# Editing a nanobody against mannose-6-phosphate isomerase

The target, mannose-6-phosphate isomerase: MILLCNLDGPVVEKRPWGHFERFTLNEPVTVKLVYLEGDKRLSLQYHNNRSEFWKVVKGPVRVQLDGDTRLLQTGDTTLIPAKSQHRLEGAGVDAIILEISLGNFDESDIVRIQDDYKRQ

The starting nanobody, numbered sequentially rather than by an antibody scheme: EVQLVESGGGLVQTGGSLRLSCTASGSLSSLGSMGWYRQVPGTQYELVAGIARKGLTLYEDSVKGRFTISRDNAKNTLYLQMNSLKPEDTGMYYCAGRIGNTNRLSWGQGTQVTVSS

Predicted starting complex, target first:
């Protein structure tokens, strides 16, 4: 149910003072900021049991998603569905990504496929 | 309120194809993302395929490459083309549409798909 609603991305609502973006509505989430050095990358990984929104707070940053690589800029948002292979990769400058994990966050749910840091 | 009515289900042999249709009583543009859910009786509903207002699609892993979701706003119809069907695809298939920008879905009544071995 909720996954289908999230497919449209955040809701943007205009107000006299500006606007807001609403990523979630009355649902359990875990929110993180990821600070990524420009010459580093995260593991290529997937999660079986959660989806995530990524919003680029300070870009650029590269995102791999199911074999496609895209360069994202400040303000861009993408959905990372459950079971999708994904990776954040630096694009030469330090980046900040807001990560909103939908549902229960569980580090044991991470499956790393390629890992520069040799973690299990 | 927009009403959704599914059609196109039926009995088909393994390897066969079906095309499900979901017709809306109003304009599809009044709905956000749309999708197809399925349920085997006594199990949870699962999202089989979804399509965003802007066209981004999402598929459940077991149907990727076999199923194709599409939306024809001119005909007020959502489609699910199901190819290379397997017995595990058997279930009741429901059309669902996001009501505006809410977390609520409008649901159809369902159409049965049965895949024989």
């Amino acid at each position: 149910m909720i996954l289908l609603c999230n497919l449209d991305g955040p809701v943007v609502e205009k107000r006299p003072w500006g606007h807001f973006e609403r990523f979630t509505l009355n649902e359990p989430v875990t929110v993180k900021l990821v600070y990524l050095e420009g010459d580093k990358r995260l593991s290529l990984q997937y999660h079986n049991n959660r989806s995530e929104f990524w919003k680029v707070v300070k870009g650029p940053v590269r995102v791999q998603l199911d074999g496609d690589t895209r360069l994202l800029q400040t303000g861009d948002t993408t959905l990372i569905p459950a079971k999708s292979q994904h990776r954040l990769e630096g694009a030469g400058v330090d980046a900040i990504i807001l990560e909103i994990s939908l549902g229960n966050f569980d580090e044991s749910d991470i499956v790393r496929i390629q890992d520069d840091y040799k973690r299990q | 309120e927009v009403q959704l009515v599914e059609s196109g289900g039926g009995l088909v042999q393994t390897g066969g194809s079906l095309r499900l249709s979901c017709t809306a009583s109003g304009s599809l543009s009044s709905l956000g993302s749309m999708g197809w859910y399925r349920q085997v009786p006594g199990t949870q509903y699962e999202l089989v395929a979804g399509i965003a207002r802007k066209g981004l699609t999402l598929y459940e892993d077991s149907v990727k490459g076999r199923f194709t979701i599409s939306r024809d706003n001119a005909k007020n119809t959502l489609y699910l083309q199901m190819n290379s069907l397997k017995p595990e695809d058997t279930g009741m298939y429901y059309c669902a549409g996001r009501i505006g920008n809410t977390n609520r879905l409008s649901w159809g009544q369902g159409t049965q798909v049965t895949v024989s071995s």

Every structure and outcome here is a model's prediction, and none comes from an experiment.

## Round 1: S33G+L58Y+N103E

Q: How does S33G+L58Y+N103E rate as a modification to the starting nanobody?

A: Beneficial, the model predicts. In CDR2, Tyr58 keeps the leucine's contacts with target Leu7 and Pro81 and trades Leu3 for Ile2. In CDR3, Glu103 gives up target Leu25 for a salt bridge to Arg22, despite the like charge of target Glu13 nearby. In CDR1, Gly33 loses the serine's hold on target Leu4 but keeps its backbone hydrogen bond to Asp8.

The pose shifts, and binder Arg53 gains a salt bridge to target Asp8. No edit can be credited alone, and all three carry forward into the incumbent, the best design so far.

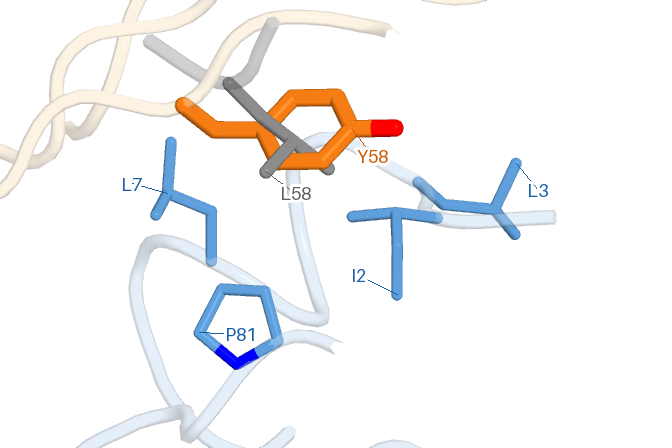
L58Y, with the old side chain gray, the new one orange, and target Ile2, Leu3, Leu7 and Pro81 blue. Dashes in these pictures mark polar contacts in a single prediction; the description keeps to bonds found in a majority of the models.

## Round 2: A52G+K54S+L105Q

Q: Does A52G+K54S+L105Q weaken or strengthen association with the target?

A: It weakens the predicted association greatly. Gly52 lacks the methyl group that rested on target Leu7, and Ser54 swaps a salt bridge with target Asp76 for a backbone hydrogen bond to Arg70. Gln105 adds a hydrogen bond to the backbone of target Leu4, apparently too little to compensate.

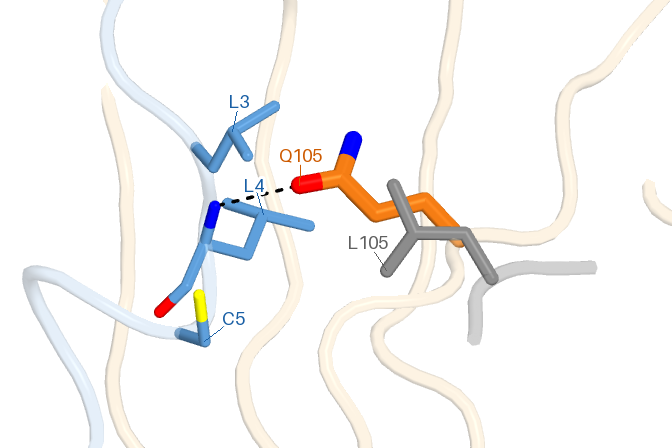
L105Q beside target Leu3, Leu4 and Cys5.

## Round 3: Y58I+R98W

Q: How should Y58I+R98W rank against the incumbent?

A: Far below it, with no reliable pose predicted. Binder Arg98 pairs with target Asp8 and hydrogen-bonds to the backbone of Gly9 and Pro10, a network that neutral tryptophan is unlikely to reproduce. Ile58 also lacks the ring spanning target Ile2, Leu7 and Pro81.

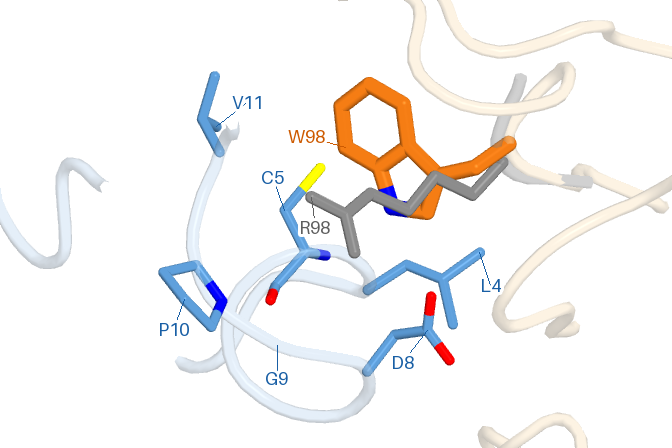
R98W overlaid on the earlier pose, with target Asp8, Gly9 and Pro10.

## Round 4: G33S+L56R+N101S

Q: Is binding worse or better with G33S+L56R+N101S?

A: Much worse in the model, which cannot place the binder with confidence. Arg56 brings a charge where leucine lay against target Leu7 and Leu65, Ser101 shortens a residue touching target Val12, and Ser33 adds a side chain near target Asp8. Any could contribute.

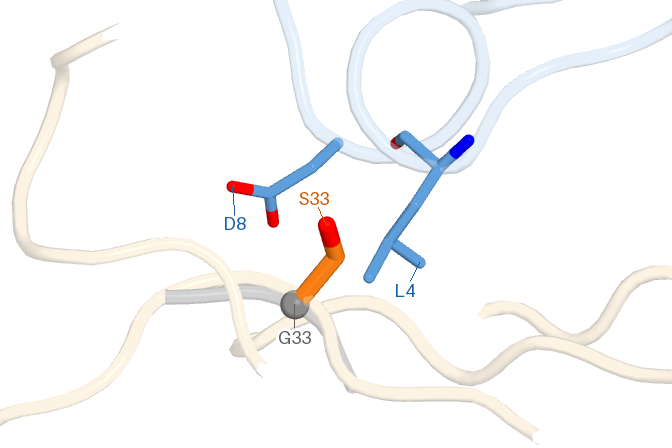
G33S overlaid on the earlier pose, with target Leu4 and Asp8.

## Round 5: G32Y+K54S+Y58R

Q: How does G32Y+K54S+Y58R rate as a modification?

A: Very harmful, by prediction. Tyr32 meets target Asp8, and Arg58 forms a salt bridge with target Glu27 but leaves Pro81. Ser54 forfeits the bridge to target Asp76, while binder Tyr37 loses its hydrogen bond to target Leu4. The new charge pair seemingly cannot repay these losses.

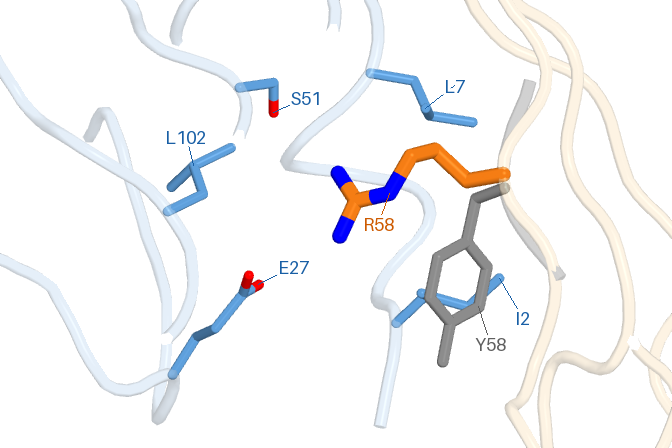
Y58R, with the old binder overlaid on the new pose, near target Ile2, Leu7 and Glu27.

## Round 6: L56Y+L105W

Q: Does L56Y+L105W weaken or strengthen the association?

A: It is predicted to weaken it sharply, and no dependable pose emerges. Binder Leu56 sits against target Leu7 and Leu65, and binder Leu105 against target Leu4. Aromatic rings may be too bulky for one or both sites.

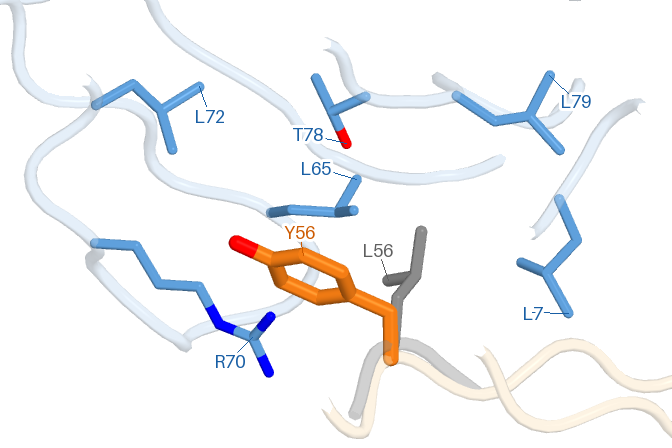
L56Y overlaid on the earlier pose, with target Leu7, Leu65 and Thr78.

## Round 7: G33S+Y58L+T102G

Q: Where does G33S+Y58L+T102G rank against the incumbent?

A: Far below it, with the modelled placement uncertain. Two edits restore starting residues, suggesting that Gly33, Tyr58 or both matter. However, binder Thr102 only grazes target Cys5 and Val11, and a glycine there could instead do harm by loosening CDR3.

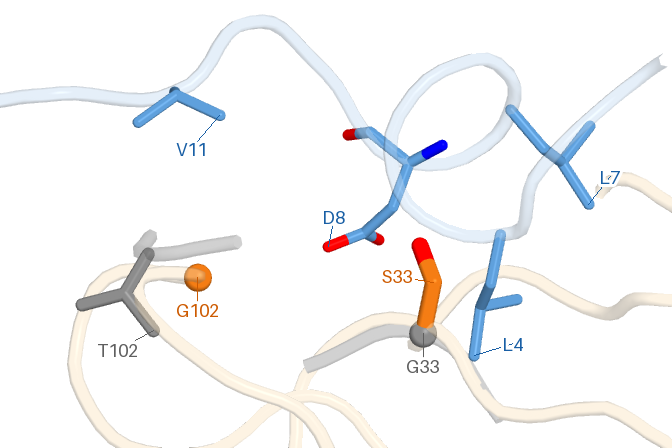
G33S and T102G overlaid on the earlier pose, with target Leu4, Asp8 and Val11.

## Round 8: G33S+K54Y+R104S

Q: Is binding worse or better with G33S+K54Y+R104S?

A: Much worse, as computed. Ser33 regains its hydrogen bond to the backbone of target Leu4, but Tyr54 rests on target Arg70 instead of pairing with Asp76, and binder Arg98 loses its salt bridge to target Asp8. The lost charge pairs are plausible causes, since binder position 104 makes no lasting contact either way.

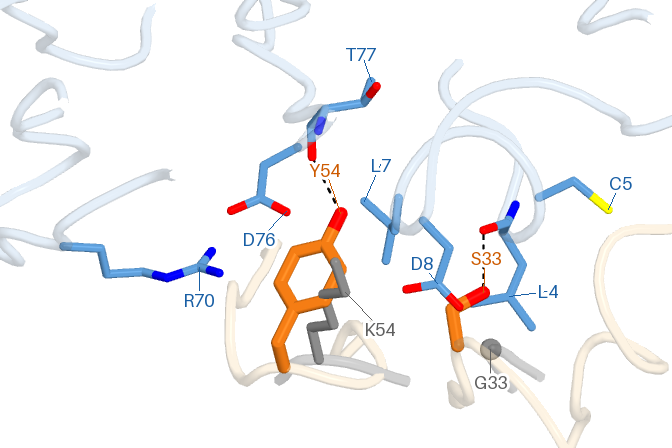
G33S and K54Y with target Leu4, Asp8, Arg70 and Asp76.

## Round 9: G33K+L56F+E103D

Q: How does G33K+L56F+E103D rate as a modification?

A: Very harmful in the model, which finds no convincing pose. Lys33 may crowd the backbone's approach to target Asp8, Phe56 adds bulk beside target Leu7, and the shorter Asp103 may struggle to reach target Arg22.

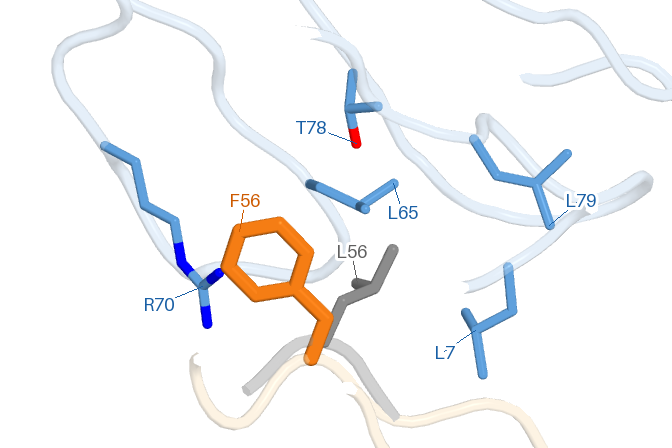
L56F overlaid on the earlier pose, with target Leu7, Leu65 and Thr78.

## Round 10: I51W+R53Y+N101V

Q: Does I51W+R53Y+N101V weaken or strengthen the association?

A: It greatly weakens the computed association and leaves the pose unresolved. Tyr53 removes a positive partner of target Asp8. Trp51 enlarges a residue that only skims target Leu7, and branched Val101 might disturb the backbone pairing with target Val12.

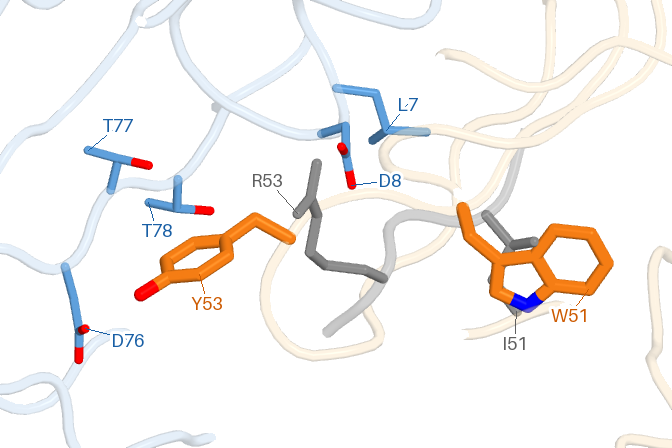
R53Y and I51W overlaid on the earlier pose, with target Leu7, Asp8 and Asp76.

## Round 11: M34V+G50W+R98H

Q: How should M34V+G50W+R98H rank against the incumbent?

A: Far below it, without a trustworthy predicted complex. His98 is shorter than arginine and mostly uncharged, probably a poor partner for target Asp8. Binder Met34 and Gly50 only brush target Leu4 and Leu7 respectively, though that need not mean there is room for tryptophan.

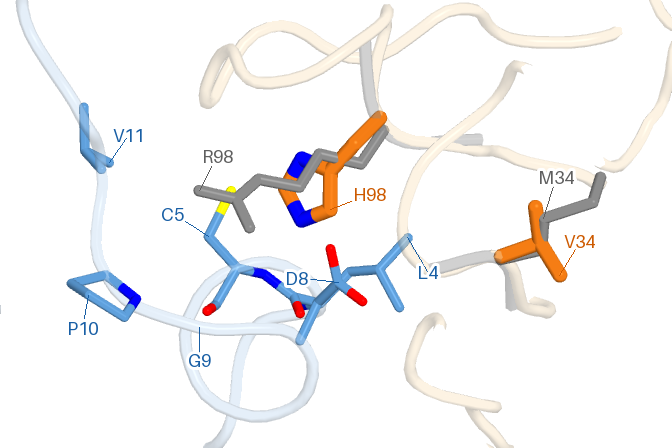
R98H and M34V overlaid on the earlier pose, with target Leu4, Cys5 and Asp8.

## Round 12: G32T+T102V+L105W

Q: Is binding worse or better with G32T+T102V+L105W?

A: Predicted binding is much worse, and the placement is unclear. Binder positions 32 and 102 hardly touch the target, so their contacts explain little. Trp105 recurs from round 6 and may crowd target Leu4, though neither round isolates it.

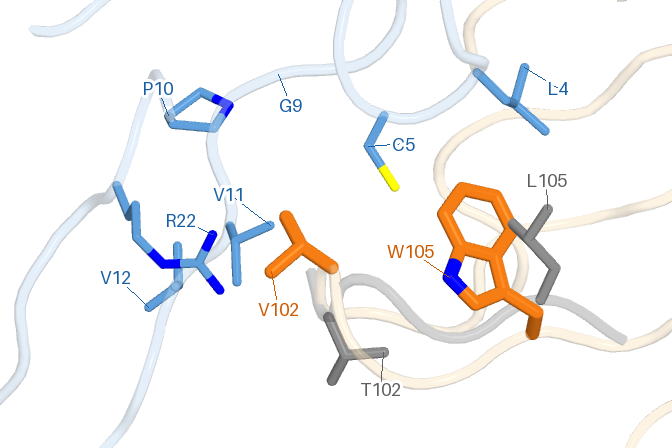
L105W and T102V overlaid on the earlier pose, with target Leu4, Cys5 and Val11.

## Round 13: G32Y+N101W

Q: How does G32Y+N101W rate as a modification?

A: Very harmful, according to a prediction that settles on no firm pose. Binder Asn101 pairs backbone to backbone with target Val12, and tryptophan may not fit so close. Tyr32 also replaces a flexible glycine near target Asp8, which could reshape CDR1.

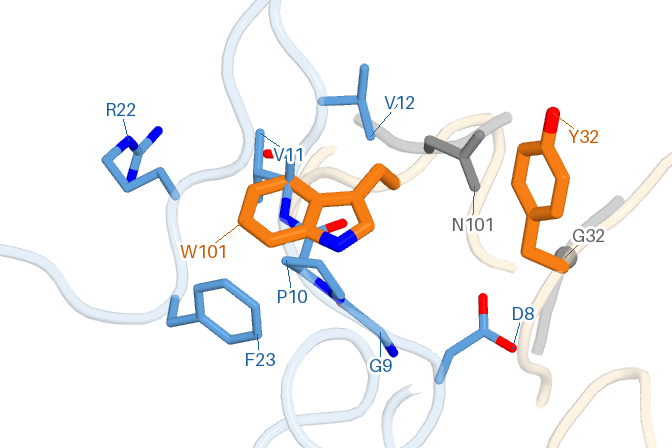
N101W and G32Y overlaid on the earlier pose, with target Asp8, Val11 and Val12.

## Round 14: G97N+L105N

Q: Does G97N+L105N weaken or strengthen the association?

A: It strengthens the predicted association, and both edits join the incumbent. Asn97, like the glycine before it, only grazes target Leu4. Asn105 gives up most of the leucine's contact with that residue, while binder Arg98 now leans on it. These small changes do not clearly explain the gain.

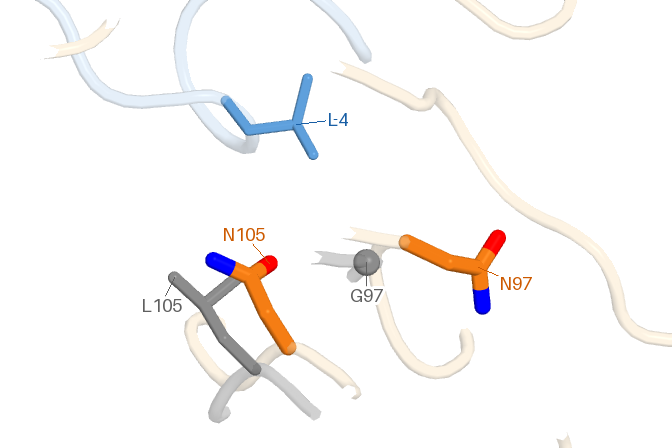
L105N and G97N beside target Leu4.

## Round 15: G35L+R98N+T102L

Q: Where does G35L+R98N+T102L rank against the incumbent?

A: Far below it, with no secure pose computed. Asn98 lacks the charge and reach with which arginine engages target Asp8, Gly9 and Pro10, a likely cost. Leu35 and Leu102 also add bulk near target Leu4 and Val11 respectively.

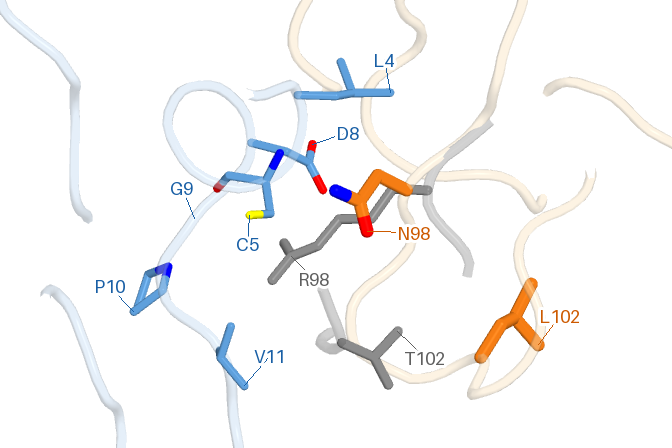
R98N and T102L overlaid on the earlier pose, with target Asp8, Pro10 and Val11.

## Round 16: L56Q+N97A+N101H

Q: Is binding worse or better with L56Q+N97A+N101H?

A: Better, the model predicts, and this variant becomes the incumbent. Gln56 leaves target Leu65 but stays against Leu7, and it hydrogen-bonds to target Thr78 and the backbone of Leu79. Its amide seems to suit the polar rim of this hydrophobic patch.

His101 preserves the backbone pairing with target Val12, and Ala97 still only brushes target Leu4. Elsewhere, binder Arg98 comes off target Leu4, while binder Lys64 gains a salt bridge to target Asp66 and a hydrogen bond to Ser84. The new polar contacts may explain the gain, but no edit is isolated.

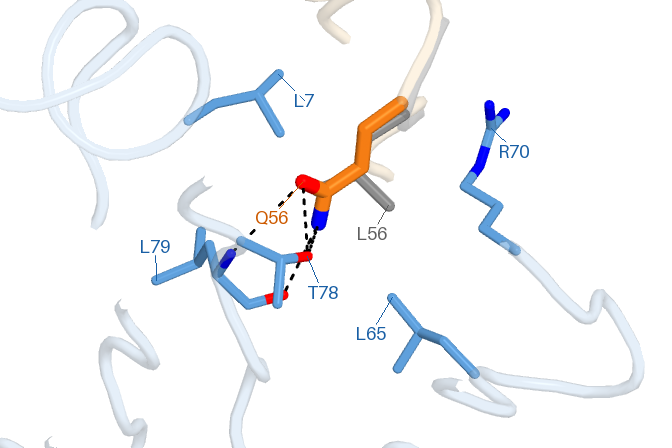
L56Q with target Leu7, Leu65, Thr78 and Leu79.

## Round 17: G32A+T102Y+N105A

Q: How does G32A+T102Y+N105A rate as a modification?

A: Very harmful by prediction, with no credible pose. All three binder positions touch the target only lightly, so the contacts give no clear reason. Tyr102 might crowd target Val11, or the edits might alter the loops' shapes.

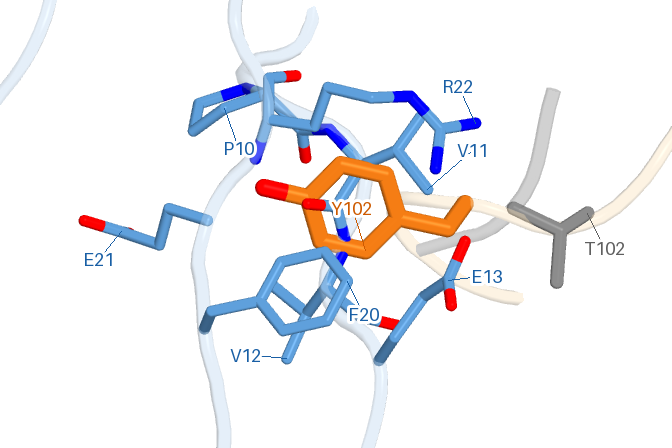
T102Y overlaid on the earlier pose, with target Val11, Val12 and Arg22.

## Round 18: G35D+H101A+T102V

Q: Does G35D+H101A+T102V weaken or strengthen the association?

A: It weakens the modelled association severely, leaving the placement in doubt. Asp35 may bury a charge near target Leu4, Ala101 trims a residue resting on target Val12, and Val102 removes a hydroxyl that might support CDR3.

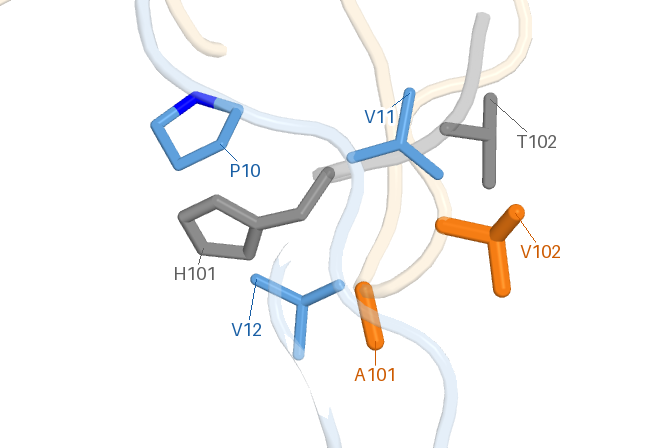
H101A and T102V overlaid on the earlier pose, with target Pro10, Val11 and Val12.

## The final design: S33G+L56Q+L58Y+G97A+N101H+N103E+L105N

The best design is the one from round 16, built on rounds 1 and 14. It ranks far above the start in predicted binding, and its interface is modelled with moderate confidence.

Its sequence: EVQLVESGGGLVQTGGSLRLSCTASGSLSSLGGMGWYRQVPGTQYELVAGIARKGQTYYEDSVKGRFTISRDNAKNTLYLQMNSLKPEDTGMYYCAARIGHTERNSWGQGTQVTVSS

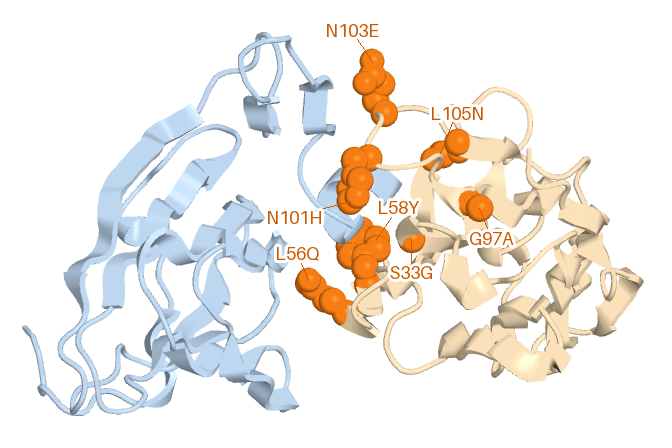
The final complex, with the target pale blue, the binder pale orange and the side chains that differ from the start as orange spheres.

## What does this target want from a binder?

The predictions favor a binder that surrounds target Asp8, with salt bridges from binder Arg53 and Arg98 and backbone hydrogen bonds from binder Gly33 and Arg53. The target's hydrophobic N-terminal residues Ile2, Leu3, Leu4 and Leu7 are covered by binder Tyr37, Leu47, Ala52 and Tyr58. At binder position 56, glutamine combines that packing with hydrogen bonds to target Thr78 and Leu79.

Around this core, the favored design matches charges: binder Lys54 with target Asp76, binder Glu103 with target Arg22, and the binder's framework Asp61 and Lys64 with target Lys83 and Asp66. Asparagine or histidine at binder position 101 maintains backbone pairing with target Val12.

The predictions argue against replacing binder Arg53, Lys54 or Arg98, putting an aromatic or arginine at 56, or putting tryptophan at 101 or 105. Variants that enlarge binder glycines 32, 33, 35 or 50, or replace Thr102, also fare poorly, so light contact is no sign that a position is free to change. Because every round combines edits, these preferences are inferred from combinations rather than established for single residues.